Biochemist: The target is an iron-sulfur cluster assembly accessory protein from Planctomycetota: MSETTQAQSETQTTGEKKPSFRDRAKPATESFGVRLSEKAAEQIKAILERDNYPDTMYLFVGVKGGGCSGLQYVLDLRDEAHAPVADTDEVFESQGIHIVCDLKSYVVGNLTGTLIDYQDGGLMGSGFVFKNPNAKHACGCGSSYSA

The starting design is a 94-residue minibinder: NHAEKALELLRKFLRAFEELGNEEAYRLLKEIFERNLPKFVRLFYEDEEDDEEMSEEEFEKYLKGMINYLRGEFRAHYGGNPKDEDRLFDEFLQ

Computed backbone of the complex, before any changes:
């Protein structure tokens, strides 16, 4: 009946009309946004599947003060149910993964064009590495830099 | 205050961009700037608990970061060859 249809529309309009932050994601490229290598994306997808993370997860990328060069990368899996994405946060998509940067990190850290790669095995072990074309002084460990 | 100074400098940059004579590029950059203006203003006013005045070095980082932000958005949407525009971005970022 029309009441059921109206209720579904109103419910979907209210819930569905509150757009997901994913709707404003912009594709990341070599010159725009923050992107993942295939290896990095595979690792993130494997973690999400292995640990049964909900589909509300997103990848947070940012910077904080500290480290040997003044800024330190932050890479974190967050759940939008507990860590909502702000309207001012920048949202990118790479390799099917949504990447969220707070505005201050993106601007002050000069993160545009950053590639997040994954180093598989070796002397230092496995881990994510950041390749930021705007970094002026990067620490040898790859986790801090000056912008 | 630093927000007003930054906006004045960004508007001067936009005027220099307009003077390059590429109307399509100018209108695109102006739209990007105007759309993001509230965000840029918030970067200067977001923390009332911070009593420390921003140093000139910190101000320069914010301003250059904003120009790089605008450059990224511009490059993502502009379909032409932006040689003169890229040179102007580079000059401001020095």
């Amino acid at each position: 009946m029309s009441e059921t249809t109206q209720a579904q529309s109103e419910t979907q309009t209210t819930g569905e009309k509150k757009p997901s932050f994913r709707d404003r994601a912009k594709p990341a490229t070599e010159s725009f946004g923050v992107r993942l290598s295939e290896k990095a994306a595979e690792q993130i997808k494997a973690i999400l599947e292995r640990d049964n993370y909900p589909d509300t997860m997103y990848l947070f990328v940012g910077v904080k003060g500290g480290g040997c060069s003044g800024l330190q990368y932050v890479l974190d899996l967050r759940d939008e149910a507990h860590a909502p994405v702000a309207d001012t946060d920048e949202v990118f998509e790479s390799q099917g993964i949504h990447i969220v940067c707070d505005l201050k990190s993106y601007v002050v850290g000069n993160l545009t064009g950053t590639l997040i790669d994954y180093q598989d095995g070796g002397l230092m072990g496995s881990g994510f590495v950041f390749k930021n074309p705007n970094a002026k002084h990067a620490c040898g460990c790859g986790s801090s830099y000056s912008a | 205050n630093h927000a007003e100074k930054a906006l004045e400098l960004l508007r001067k940059f936009l005027r220099a961009f307009e003077e390059l004579g590429n109307e399509e590029a100018y209108r695109l950059l102006k739209e990007i700037f105007e759309r993001n203006l509230p965000k840029f203003v918030r970067l200067f006013y977001e923390d009332e608990e911070d009593d420390e005045e921003m140093s000139e070095e910190e101000f320069e980082k914010y301003l250059k970061g904003m120009i790089n932000y605008l450059r990224g958005e511009f490059r993502a949407h502009y379909g032409g060859n932006p040689k003169d525009e890229d040179r102007l971005f580079d000059e401001f970022l020095q």

How does it sit?

Structural biologist: Its second and third helices face the target. Binder Leu43 and Tyr62 rest on the target helix spanning Leu103 to Val108, binder Lys39 and Tyr69 engage target Glu90, and binder Glu73 and Ala76 meet target Phe32 in a loop. All structures and binding outcomes here are computed, not measured.

Biochemist: What about methionine in place of the binder's Leu43 and aspartate in place of Glu46?

Structural biologist: Leu43 lies against target Leu103, Lys104 and Val107; Glu46 has no lasting contact. Predicted binding is essentially unchanged, so the starting design remains the incumbent, our best so far. Methionine, also hydrophobic, covers the same patch.

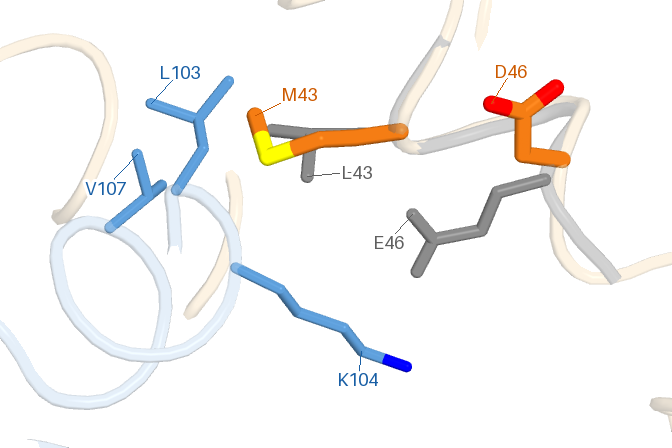
Methionine at 43 and aspartate at 46 with target Leu103, Lys104 and Val107; old side chains are gray, new ones orange and target residues blue. Only one of the repeated predictions is pictured each time, with dashes for its possible hydrogen bonds; the text follows the consensus of the predictions, so the two can differ.

Biochemist: And asparagine for Lys39, serine for Asn68, and valine for both Tyr69 and Gly72?

Structural biologist: Lys39 forms a salt bridge with target Glu90, which Tyr69 hydrogen-bonds. Asn68 hydrogen-bonds target Asn110, and Gly72 grazes target Ser31 and Phe32. The variant scores far below the incumbent and cannot be placed reliably, perhaps because several polar links go at once.

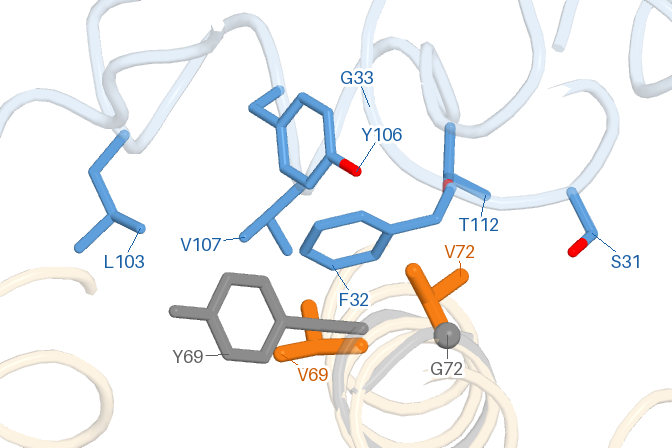
Valines at 69 and 72, overlaid on the incumbent's pose, with target Ser31, Phe32 and Tyr106.

Biochemist: Isoleucine in place of Leu43, with aspartate for Glu46 and lysine for Met66?

Structural biologist: Leu43 covers the target helix, Met66 skims target Val107, and Glu46 is free. The predicted loss is large, and the pose uncertain. Aspartate was tolerated earlier, so I suspect isoleucine's branching or a charge beside a hydrophobic surface.

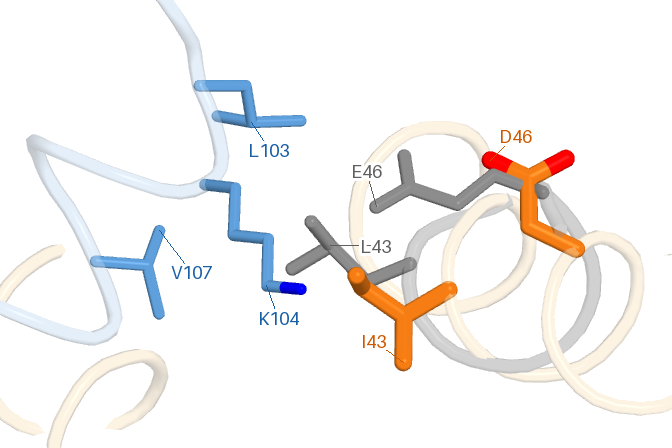
Isoleucine at 43 and aspartate at 46, overlaid on the incumbent's pose, with target Leu103, Lys104 and Val107.

Biochemist: What do glutamine for Tyr69 and serine for Gly72 do?

Structural biologist: Tyr69 leans on target Glu90 and Tyr106, while Gly72 borders the target loop. The pair is predicted to impair binding greatly, with no dependable pose. Glutamine may be unable to replace the ring's packing, or serine may crowd the loop.

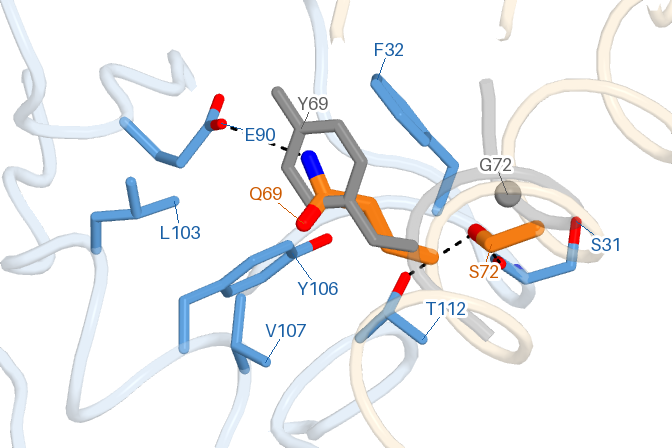
Glutamine at 69 and serine at 72 with target Phe32, Glu90 and Tyr106.

Biochemist: Histidine for Lys39, lysine for Arg42, aspartate for Glu46 and alanine for Gly72?

Structural biologist: Besides its salt bridge, Lys39 touches target Thr88 and Leu103; the others make little or no contact. This is computed to be very unfavorable. The placement is unclear, but histidine, shorter and mostly neutral, probably cannot keep the bridge.

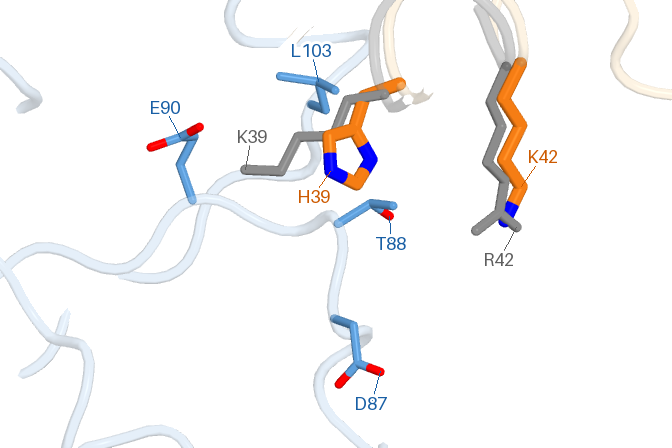
Histidine at 39 and lysine at 42 with target Thr88, Glu90 and Leu103.

Biochemist: How about tryptophan in place of Tyr62 and isoleucine in place of Ala76?

Structural biologist: Tyr62 touches target Val108, and Ala76 target Phe32. The variant is predicted to bind more weakly. Both contacts survive and tryptophan adds target Val107, so the contacts don't explain the loss.

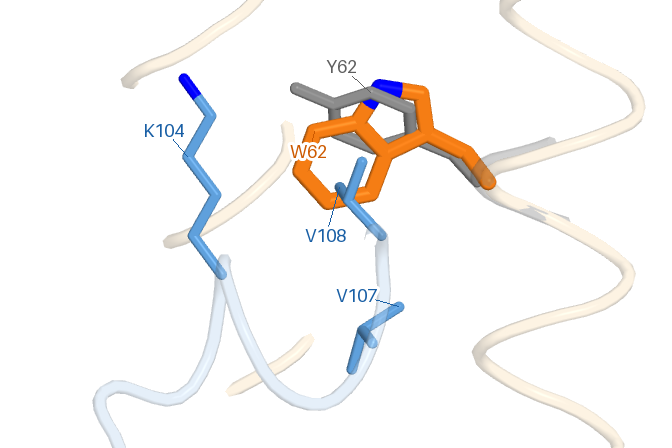
Tryptophan at 62 with target Lys104, Val107 and Val108.

Biochemist: Tyrosine for Lys39, tryptophan for Leu43 and glycine for Tyr62?

Structural biologist: All three original residues touch the target helix. This scores far below the incumbent, without a trustworthy pose. The lost charge, added bulk or missing ring could each be responsible.

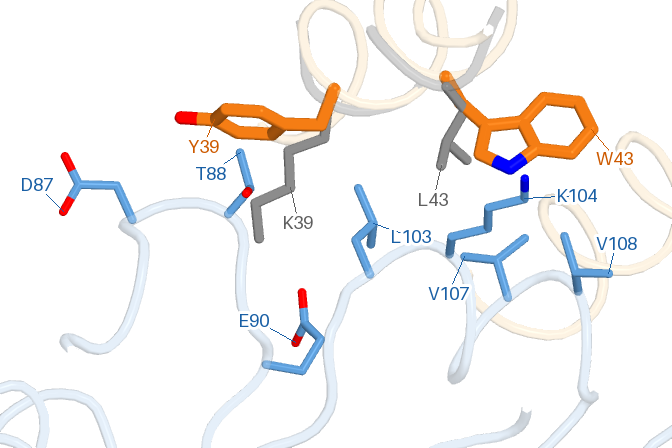
Tryptophan at 43 and tyrosine at 39, overlaid on the incumbent's pose, with target Glu90, Leu103 and Val107.

Biochemist: Take aspartate for Glu46, glutamate for Gly65, asparagine for Tyr69 and glutamine for Glu73.

Structural biologist: Glu46 is free, Gly65 brushes target Val107 and Asn110, Tyr69 bonds to target Glu90, and Glu73 pairs with target Lys26. A large loss is predicted, and no clear arrangement emerges. Asparagine likely lacks tyrosine's reach, and position 65 may have little room.

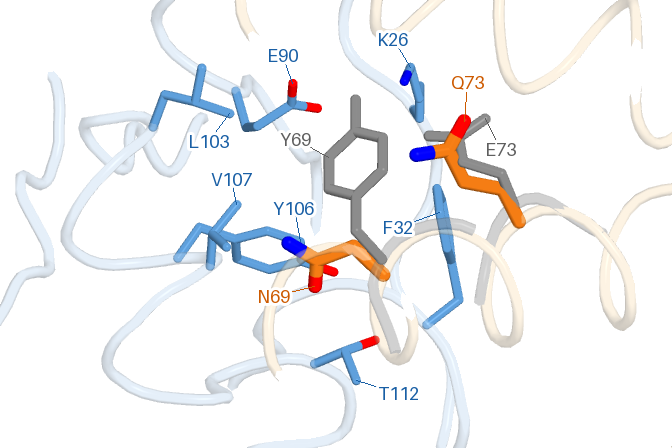
Asparagine at 69 and glutamine at 73, overlaid on the incumbent's pose, with target Lys26, Glu90 and Tyr106.

Biochemist: Arginine in place of Glu8 and histidine in place of Ala76?

Structural biologist: Glu8 has no steady partner on the target; Ala76 meets target Phe32. This is predicted to improve binding and becomes the incumbent. Histidine spans target Phe32 and Lys26, and binder Tyr69 gains target Val107. Broader loop coverage may help, though Arg8 could contribute.

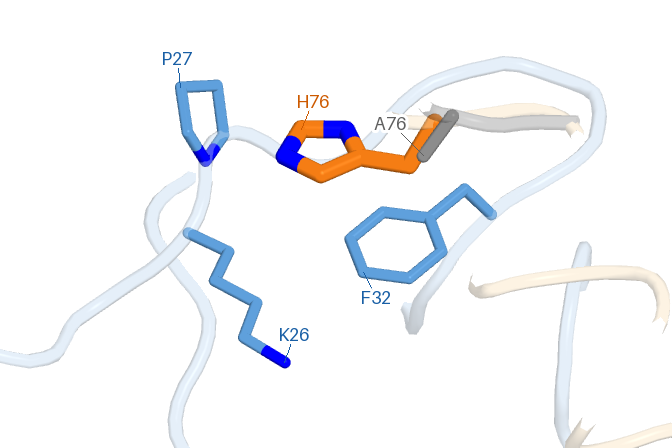
Histidine at 76 with target Lys26, Pro27 and Phe32.

Biochemist: What of phenylalanine for Leu43, leucine for Tyr62 and tryptophan for Tyr69?

Structural biologist: These line the target helix, with Tyr62 now hydrogen-bonding target Lys104. The variant is predicted to bind far more weakly. Phenylalanine and tryptophan keep the old partners, but Leu62 loses that bond and almost all contact. That gap, or strain from the larger rings, may be the cause.

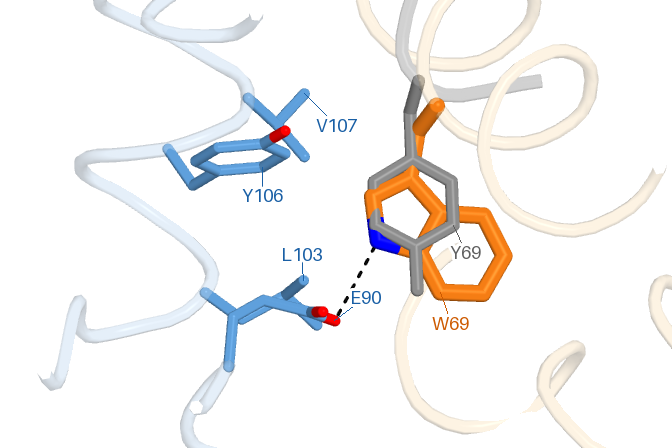
Tryptophan at 69 with target Glu90, Leu103, Tyr106 and Val107.

Biochemist: Valine in place of Tyr69 and asparagine in place of Glu73?

Structural biologist: Tyr69 bonds to target Glu90. Glu73 bridges to target Lys26 but also sits near Glu90's like charge. The pair is computed to be unfavorable. Valine still touches target Tyr106 and Val107, and asparagine target Phe32, but the hydrogen bond and bridge vanish; either might matter.

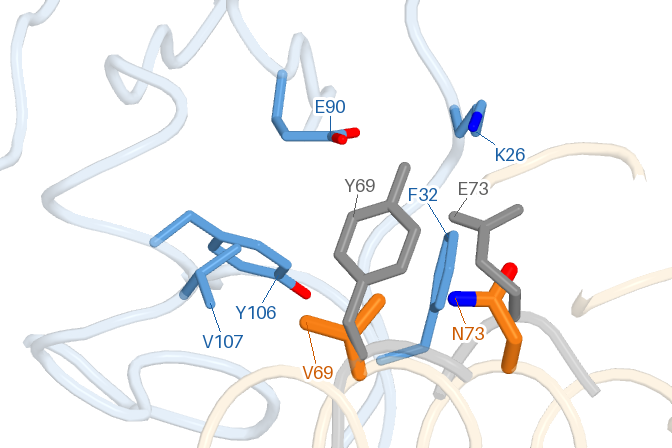
Valine at 69 and asparagine at 73 with target Lys26, Phe32, Glu90 and Tyr106.

Biochemist: And arginine for Lys39 with aspartate for Gly65?

Structural biologist: Lys39 pairs with target Glu90; Gly65 just reaches target Val107 and Asn110. The predicted loss is large. Arginine keeps the bridge, while aspartate presses against Val107 and bonds to Asn110, which loses its bond to binder Asn68. I suspect the aspartate, though it isn't isolated.

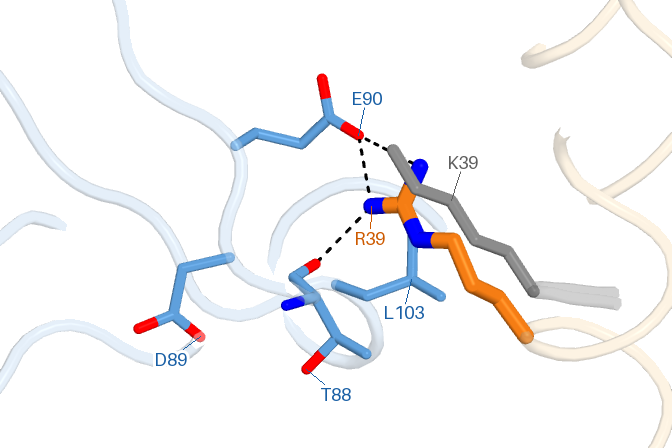
Arginine at 39 with target Thr88, Glu90 and Leu103.

Biochemist: Tyrosine in place of Lys39 and aspartate in place of Glu73?

Structural biologist: The originals form salt bridges to target Glu90 and Lys26, respectively. This scores far below the incumbent, and its pose is unresolved. Plausibly it removes an attraction to Glu90 while keeping a repulsion.

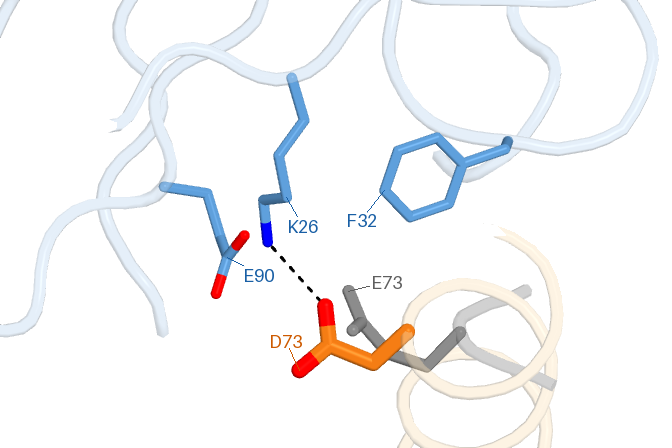
Aspartate at 73 with target Lys26, Phe32 and Glu90.

Biochemist: How do methionine for Leu43 and histidine for Tyr62 fare?

Structural biologist: Leu43 covers its helical patch, and Tyr62 contacts target Lys104 and Val108. They are predicted to impair binding. Methionine keeps its contacts and was tolerated before, so histidine's missing bond to Lys104 seems the likelier cause.

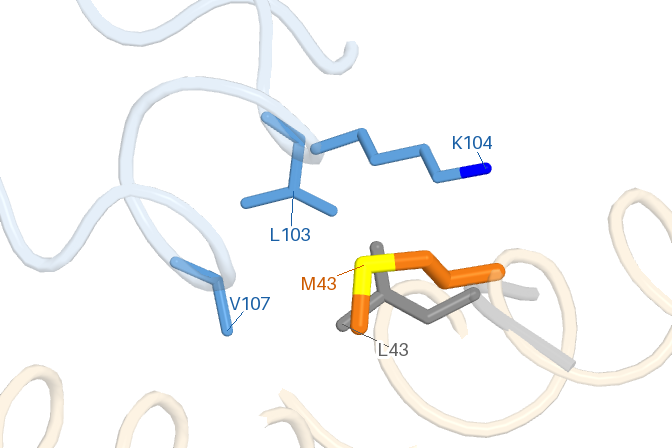
Methionine at 43 with target Leu103, Lys104 and Val107.

Biochemist: Isoleucine for Phe17, glycine for Glu52, lysine for Arg75 and arginine for His76?

Structural biologist: The first two make no lasting target contact, Arg75 grazes target Ser31, and His76 covers target Lys26 and Phe32. The variant scores above the incumbent and replaces it. Lys75 settles against Ser31, while Arg76 keeps both partners despite Lys26's like charge. Closer loop packing may explain it, but no single change can be credited.

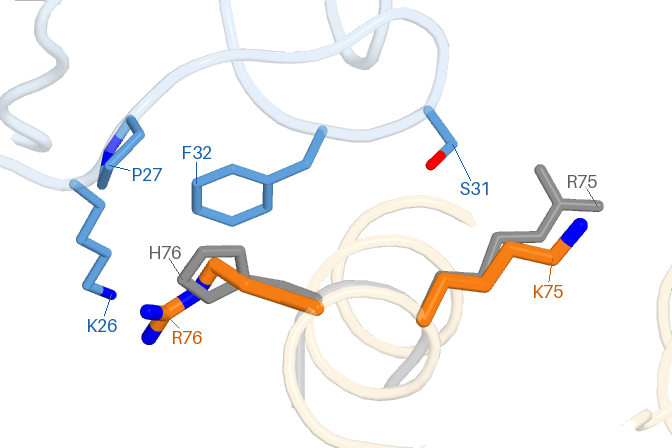
Arginine at 76 and lysine at 75 with target Lys26, Ser31 and Phe32.

Biochemist: Consider threonine for Lys61, glycine for Met66, arginine for Asn68 and glutamate for Tyr69.

Structural biologist: Lys61 and Met66 skim target Val107; Asn68 and Tyr69 bond to target Asn110 and Glu90. This is computed to be strongly unfavorable, with no reliable placement. Glutamate probably repels Glu90, and glycine may loosen the binder's helix.

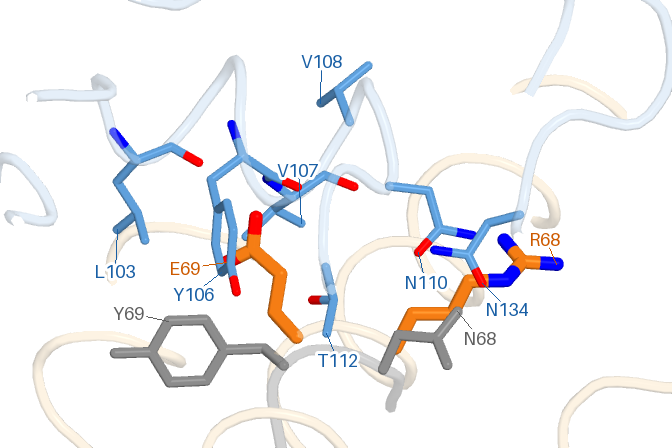
Glutamate at 69 and arginine at 68, overlaid on the incumbent's pose, with target Tyr106, Val107 and Asn110.

Biochemist: Arginine for Lys39, valine for Asn68 and isoleucine for Tyr69?

Structural biologist: Lys39 and Tyr69 hold target Glu90, and Asn68 target Asn110. Binding is predicted to be much weaker. Arginine preserves the bridge, but valine only touches target Thr112 and isoleucine target Tyr106. The lost hydrogen bonds are a likely cause.

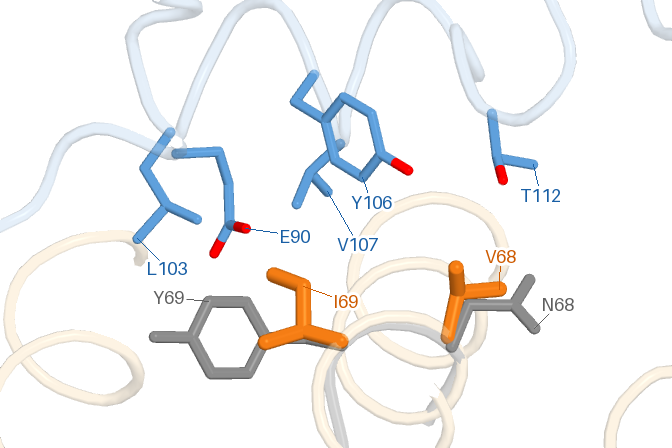
Isoleucine at 69 and valine at 68, with the old binder overlaid on the new pose, beside target Glu90, Tyr106 and Thr112.

Biochemist: What about alanine for Asp47, asparagine for Glu73 and glutamate for Asp84?

Structural biologist: Asp47 bridges to target Lys104, Glu73 to target Lys26, and Asp84 has no steady contact. This variant is predicted to bind more tightly and becomes the incumbent. Both bridges disappear, while asparagine stays on target Phe32. Relieving repulsion from target Glu90 may outweigh them, though the changes aren't separated. Earlier neutral residues at 73 came with the loss of Tyr69, which could have masked a benefit.

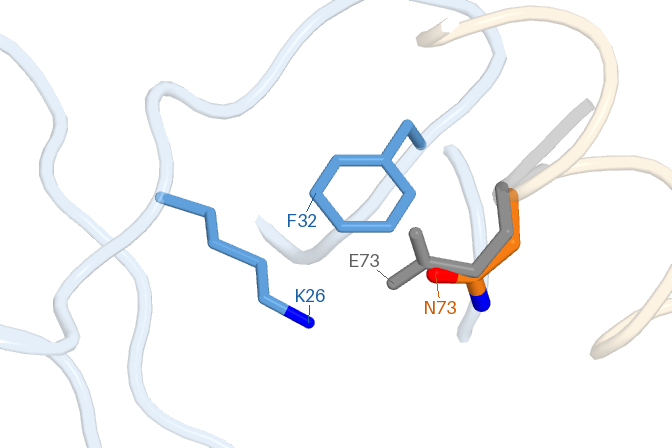
Asparagine at 73 with target Lys26 and Phe32.

Biochemist: Which design is best overall?

Structural biologist: That one, which scores far above the start and has a confidently predicted interface: NHAEKALRLLRKFLRAIEELGNEEAYRLLKEIFERNLPKFVRLFYEAEEDDGEMSEEEFEKYLKGMINYLRGNFKRHYGGNPKEEDRLFDEFLQ

It carries Arg8, Ile17, Ala47, Gly52, Asn73, Lys75, Arg76 and Glu84.

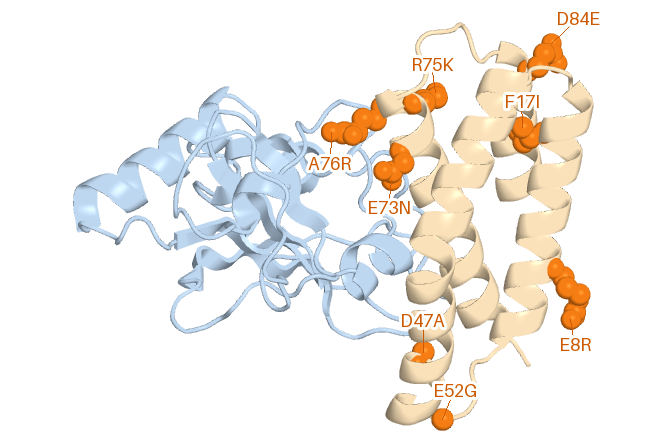
The final complex, with the target pale blue, the binder pale orange and side chains that differ from the start as orange spheres.

Biochemist: So what does this target want from a binder?

Structural biologist: The predictions favor lysine at 39 and tyrosine at 69 around target Glu90, and asparagine at 68 to hydrogen-bond target Asn110. On the target helix they favor leucine or methionine at 43 and tyrosine at 62. Near target Phe32 they favor neutral asparagine at 73, and histidine or arginine at 76, reaching target Lys26. They argue against replacing Lys39, Tyr62 or Tyr69, enlarging Gly65 or Gly72, and putting acids near target Glu90. Because the changes always came in groups, each preference is an inference.